The target was a DUF3553 domain-containing protein from Crateriforma.

Target sequence: MNSHVAPRHFSVGDRLVDPERPKWGTGVVVRDSSAARSPTVGQRLDVEWEHRGLTTVLTATRNLKPLDA

Starting nanobody, numbered sequentially along the chain: QVQLQESGGGLVQPGGSLRLSCAASGFSYLIRTWGWFRQAPGKEREFVAASYQPGGSTNYADSVKGRFTISTDNAKNTVYLQMNSLNSGDTAVYYCAAAFFKVRRPDDPSSWKYWGQGTQVTVSS

Here is the predicted structure of the unmutated complex.
């Protein structure tokens, strides 16, 4: 069954991938600059990418997946 | 974001030993790979040693293998380089390097994100 959920939440230090940008490799969240009063809208994250460098991403507009283990 | 500070450099006689330290601050808990490089006057920066924390694997340049040992202290966010049997060819500024990811080509300086300011090692008779 499909589920409809808020964008996935990430914490500083989490490692993740962007399936739409596989050539960027693994990312690590270095900062969360989200507004504190909008926990269900999504996050504004600074992510350091293995092959791209630092980018700012909005979790509401990106289907980021955790890179567990 | 990550700041690296080397220490422990100095003047040493041939055959002597020296231990370098490099402490990280900032987002240092995200470091997965540590490295040491060196640069003699008029030469390009060259790889010395690397350590990848998951699994503890190490790489060494051929010129230092058997004489130098890289190690880490995760509780202190610090990497070390134990240098034994030093000779005049080891005279250089030594740089600490770090990355948040495994470094697949550790001998390539462009593979490393963060660098210290360097510490001078001089081996003289």
């Amino acid at each position: 069954m499909n589920s409809h959920v808020a964008p996935r939440h990430f914490s500083v230090g989490d490692r993740l991938v962007d399936p739409e940008r596989p050539k960027w490799g693994t990312g690590v969240v270095v900062r969360d600059s989200s507004a504190a009063r909008s926990p269900t809208v999504g996050q504004r994250l600074d992510v350091e990418w293995e092959h791209r460098g630092l980018t700012t991403v909005l979790t509401a507009t990106r289907n980021l997946k955790p890179l567990d283990a | 974001q990550v700041q690296l500070q080397e220490s422990g450099g100095g003047l040493v006689q041939p055959g002597g030993s020296l231990r370098l330290s490099c402490a990280a601050s900032g987002f240092s808990y995200l470091i997965r790979t540590w490295g040491w490089f060196r640069q003699a006057p008029g030469k390009e920066r060259e790889f010395v040693a690397a350590s990848y924390q998951p699994g503890g694997s190490t790489n060494y340049a051929d010129s230092v293998k058997g004489r130098f040992t890289i190690s880490t202290d995760n509780a202190k966010n610090t990497v070390y380089l134990q240098m034994n049997s030093l000779n005049s060819g080891d005279t250089a500024v030594y740089y600490c390097a770090a990355a948040f990811f495994k470094v697949r080509r550790p001998d390539d300086p462009s593979s490393w994100k963060y660098w210290g300011q360097g510490t001078q090692v001089t081996v003289s008779s």

Every structure and binding effect described here was predicted by computation rather than measured.

## Mutant 1: R32E

R32E reversed a charge in CDR1 of the starting nanobody, which had no reliable placement on the target. In simulations of the complex, the mutant was predicted to bind about as favorably as the start. It could not be placed either, and the edit was dropped.

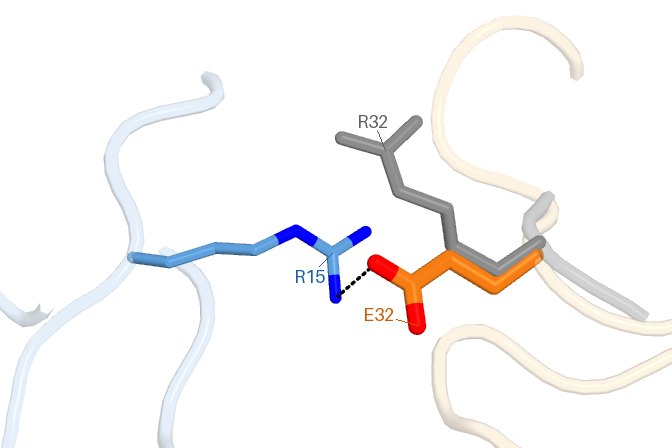
R32E and target R15, with the old side chain in gray, the new in orange and the target in blue. Here and below, any dashes link polar atoms that lie close in one sampled model; some don't hold up in repeat predictions, and the text doesn't count them.

## Mutant 2: Y29R+F101L

Y29R+F101L replaced aromatic residues in CDR1 and CDR3 whose contacts were unknown. Predicted binding was impaired relative to the start. The binding mode remained uncertain, leaving no structural explanation.

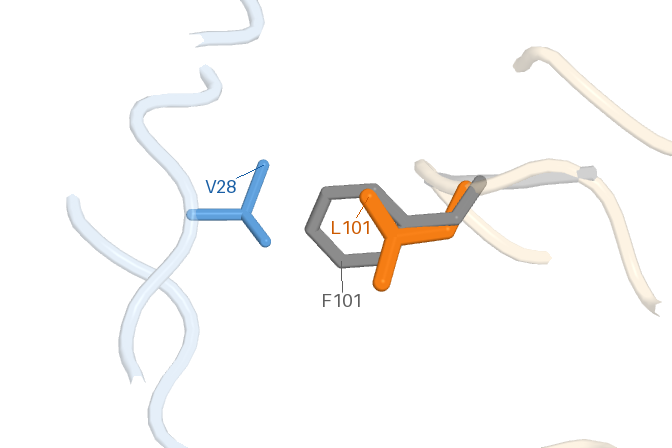
F101L and target V28, with the old binder superposed on the new pose.

## Mutant 3: A99S+S111R

A99S+S111R added a hydroxyl and a positive charge to CDR3, still without defined contacts. Set against the start, the mutant was a stronger predicted binder and became the current lead. A credible complex emerged, although neither new residue consistently touched the target. One or both may have acted through loop conformation.

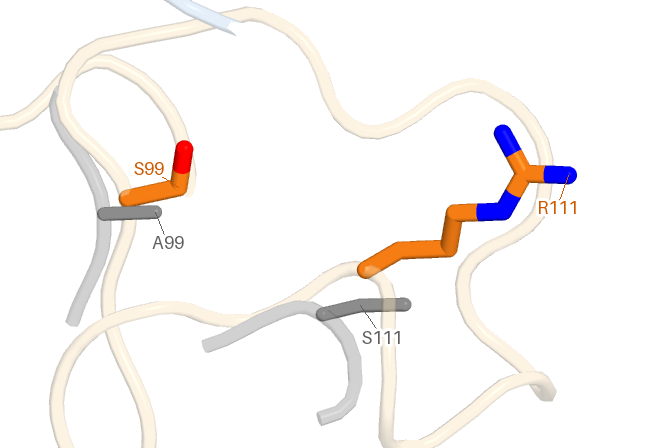
A99S+S111R, with no target residue near enough to draw.

## Mutant 4: L30T+F101T+Y114H

Before L30T+F101T+Y114H, binder L30 lay against target G13 and V28 and made a backbone hydrogen bond to R15. Binder F101 covered target T26, G27, V28, E48, W49 and E50, while binder Y114 grazed E48. Computed affinity worsened sharply, and the defined complex was lost. Small, polar threonines probably could not replace the hydrophobic packing, though no edit was isolated.

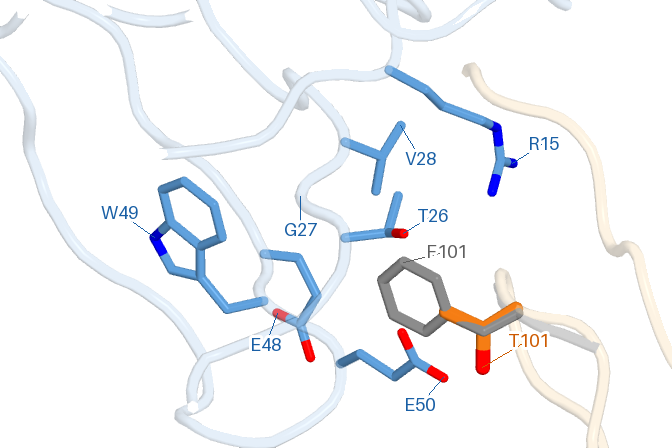
F101T superposed on the earlier pose, with target R15, T26 to V28 and E48 to E50.

## Mutant 5: F27W+R32Q+F101Y

F27W+R32Q+F101Y altered binder F27, resting on target V30; binder R32, against the like-charged target R15; and the broadly packed binder F101. Together, the edits undermined the modelled interaction. The binder's W27 and Q32 kept their partners, while its Y101 hydrogen-bonded to the target backbone at T26, V28 and E48 but packed less widely. The cost of burying a hydroxyl may have outweighed any relief of charge repulsion.

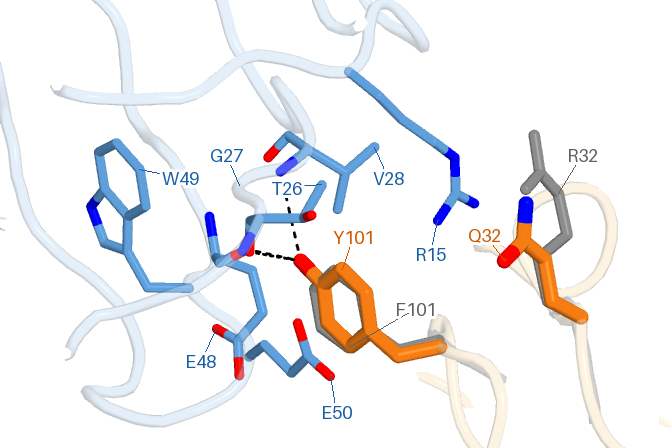
F101Y and R32Q with target R15, T26 to V28 and E48 to E50.

## Mutant 6: F100L

F100L replaced a CDR3 residue that contacted target V28 and E48 and hydrogen-bonded through its backbone to target R15. The mutant was computed to bind about as favorably as the current lead and was not adopted. Leucine kept all these contacts, suggesting that the ring was dispensable.

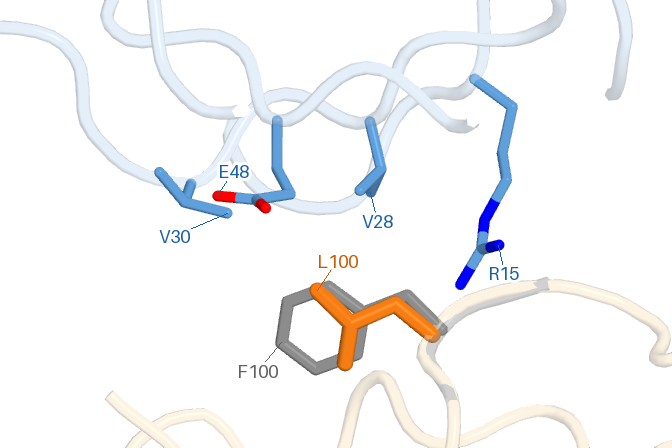
F100L with target R15, V28, V30 and E48.

## Mutant 7: F100V

F100V put a smaller residue at the same site, beside target R15, V28 and E48. Predicted binding was impaired, and the nanobody could no longer be placed reliably. Valine is shorter than leucine and branches nearer the backbone, so it may have lacked the necessary reach.

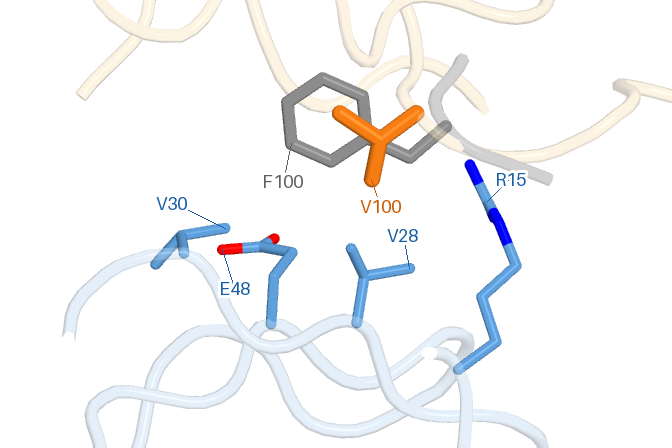
F100V with target R15, V28, V30 and E48.

## Mutant 8: F27V+F100S+F101I

F27V+F100S+F101I removed the rings that met target V30 and the surface around V28 and E48. Set against the current lead, the mutant was a far weaker predicted binder, without a dependable binding mode. Lost nonpolar surface was the likely cause, but it could not be apportioned among the edits.

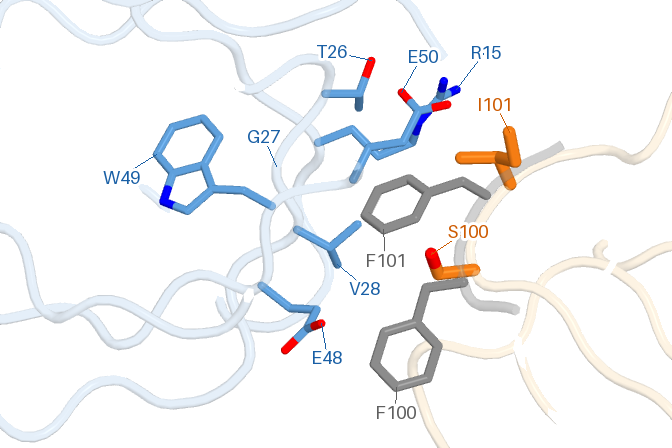
F101I and F100S with target R15, T26 to V28 and E48 to E50.

## Mutant 9: K113R

K113R exchanged a CDR3 lysine that only brushed target E48 and G53. Computed affinity improved, and the edit was carried forward. Arginine lay against target E48 and formed a salt bridge with it, probably because its longer side chain and broad guanidinium group reached the carboxylate more easily.

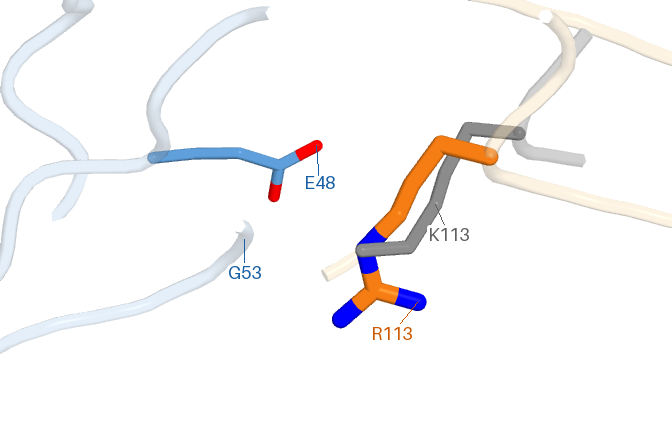
K113R with target E48 and G53.

## Mutant 10: L30Q

L30Q replaced the CDR1 leucine that sat on target G13 and V28, its backbone bonded to target R15. This single edit severely undermined the modelled interaction, and no convincing complex remained. The site apparently needed a nonpolar side chain, since an amide would shed water there with little compensation.

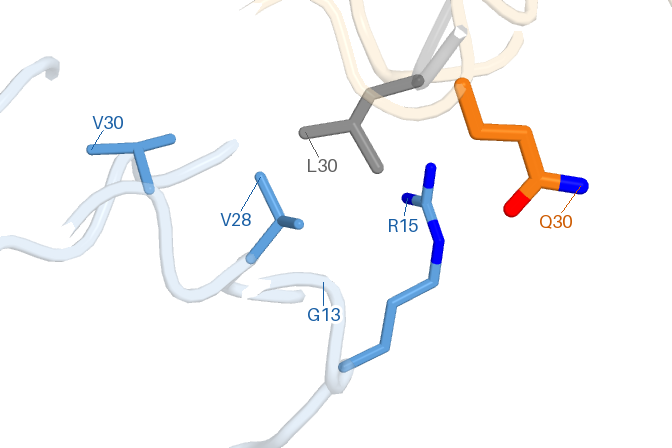
L30Q with target G13, R15, V28 and V30.

## Mutant 11: F100L+V103L

F100L+V103L changed binder F100, beside target R15, V28 and E48, and binder V103, which had no lasting contact. In simulations, the mutant was predicted to bind less favorably than the current lead. Contacts at both positions were unchanged, but binder Y29 gained packing with target V30, while binder L30 and Y114 lost theirs with target V28 and E48, respectively. As F100L alone had been neutral, V103L may have shifted the loops.

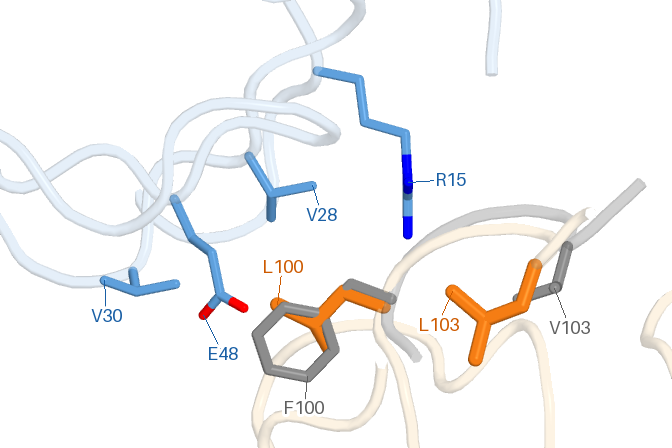
F100L+V103L with target R15, V28, V30 and E48.

## Mutant 12: W34V

W34V shrank a CDR1 residue with no persistent target contact. Predicted binding was essentially preserved, and the current lead stood. Valine made no regular contact either, consistent with a position outside the interface.

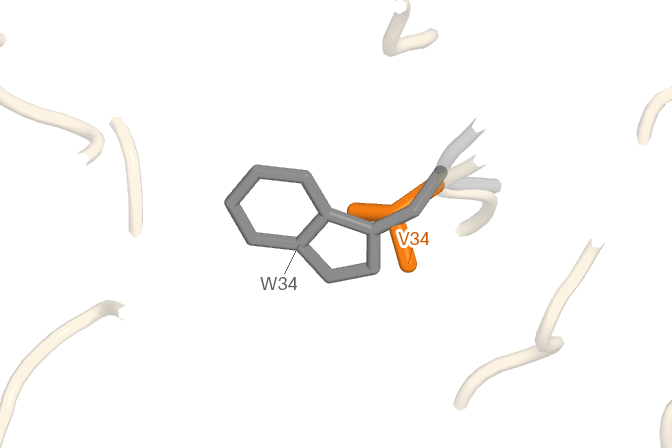
W34V, with no target residue near enough to draw.

## Mutant 13: Y29S+F100L+R104K

Before Y29S+F100L+R104K, binder Y29 and R104 grazed target V12 and E50, respectively, and binder F100 met target R15, V28 and E48. Set against the current lead, the mutant was a stronger predicted binder and replaced it. The binder's L100 retained those contacts, while its S29 and K104 made no stable ones. Binder L30 moved its packing from target V28 to V30, and binder R113 kept only its salt bridge to target E48. These changes did not clearly explain the gain.

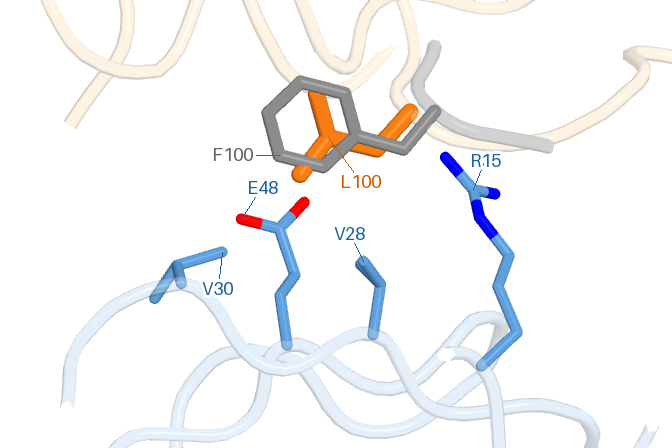
F100L with target R15, V28, V30 and E48.

## Mutant 14: L30N+L100K

L30N+L100K replaced binder L30, on target G13 and V30, and binder L100, on target V28 and E48; both backbones bonded to target R15. Computed affinity worsened greatly, and the placement became uncertain. Asparagine may have shared glutamine's polarity problem, and lysine may have been repelled by R15.

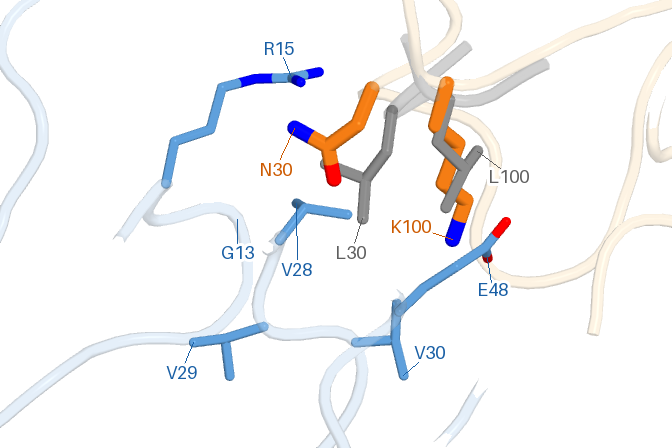
L30N+L100K with target G13, R15, V28 to V30 and E48.

## Mutant 15: L30D+F101W

L30D+F101W put an acid where leucine met target G13 and V30, and enlarged the ring spanning target T26 to V28 and E48 to E50. The edits strongly undermined the modelled interaction. Binder D30 kept only the backbone bond to target R15. The binder's W101 and S29 gained hydrogen bonds to the target backbone, but its L100 and Y114 lost interactions with target E48, and its F27 left target V30. A charge at a nonpolar site, the bulkier ring, or both may have distorted the fit.

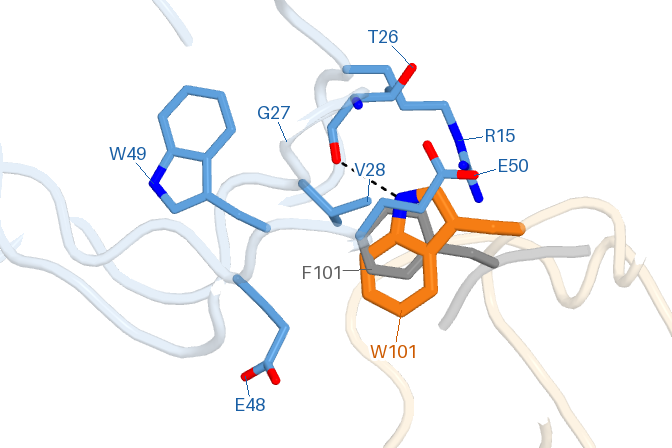
F101W with target R15, T26 to V28 and E48 to E50.

## Mutant 16: F27L

F27L replaced the CDR1 ring resting on target V30. In simulations, the mutant was predicted to bind more favorably than the current lead, and the edit was kept. Leucine still contacted V30, while binder L30 no longer did. A smaller hydrophobe may have fitted more comfortably, although the contacts alone did not show why.

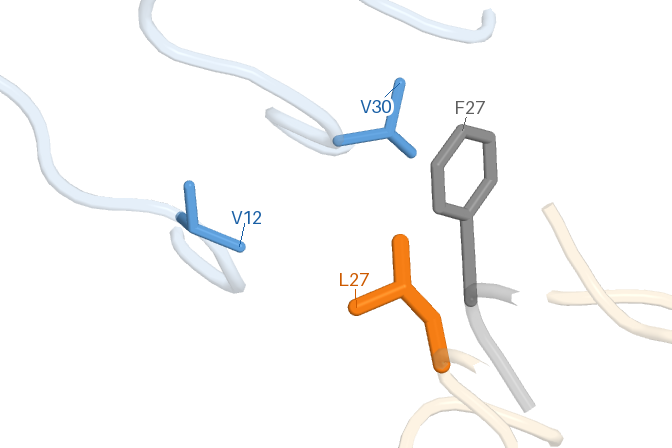
F27L with target V12 and V30.

## Mutant 17: T33S

T33S removed a methyl group from a CDR1 residue lacking any sustained target contact. Predicted binding was roughly preserved, and the edit was not retained. Serine likewise found no regular partner, so the methyl probably contributed little.

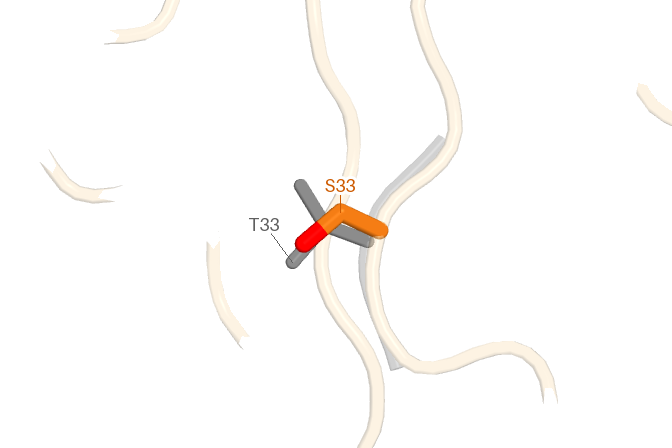
T33S, with no target residue near enough to draw.

## Mutant 18: L100M+F101G+R113K

L100M+F101G+R113K altered the binder's leucine beside target R15 and E48, its broadly packed ring, and its salt bridge to target E48. Computed affinity fell steeply, and no reliable complex was obtained. Glycine presumably left the ring's site empty, while R113K reversed an earlier gain, though the effects were not separated.

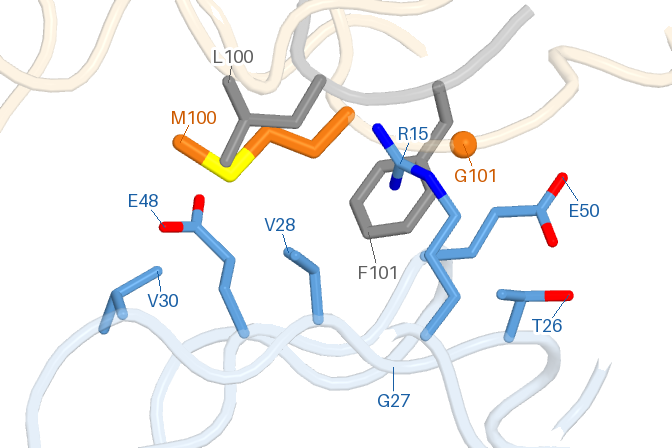
F101G and L100M with target R15, T26 to V28, V30, E48 and E50.

## What the predictions favored

The best design was mutant 16, carrying F27L+Y29S+A99S+F100L+R104K+S111R+K113R. It was predicted to bind far better than the start, with moderate confidence in its interface.

Final sequence: QVQLQESGGGLVQPGGSLRLSCAASGLSSLIRTWGWFRQAPGKEREFVAASYQPGGSTNYADSVKGRFTISTDNAKNTVYLQMNSLNSGDTAVYYCAASLFKVKRPDDPSRWRYWGQGTQVTVSS

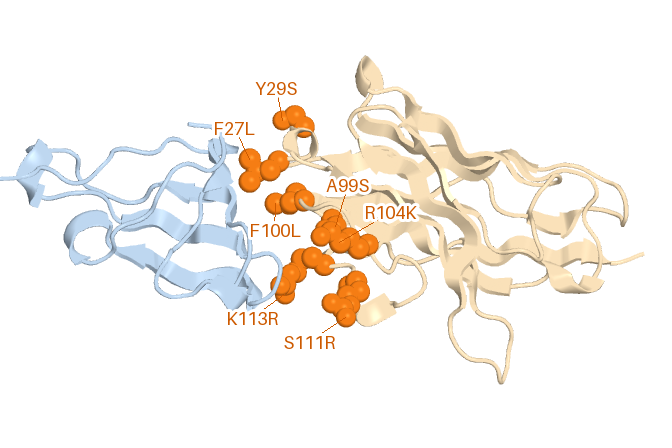
The final complex, with the target in pale blue, the binder in pale orange and side chains differing from the start as orange spheres.

The predictions favored hydrophobic CDR1 and CDR3 side chains laid across the target's strands. Binder F101 made the broadest contact, over target T26 to V28 and E48 to E50, and every mutant replacing it fared worse, although each carried other edits. Leucine was preferred to phenylalanine at binder position 27, against target V30, and suited position 30, against target G13. Position 100 accepted leucine or phenylalanine, and the backbones of binder residues 30 and 100 both hydrogen-bonded to target R15.

Target E48 was best served by a salt bridge from arginine at binder position 113, accompanied by a hydrogen bond from binder Y114. The pair A99S+S111R was also favored despite making no steady contact. The predictions argued against polar or charged residues at binder position 30, against short and possibly polar ones at 100, and against giving up the phenylalanine at 101, even for additional hydrogen bonds.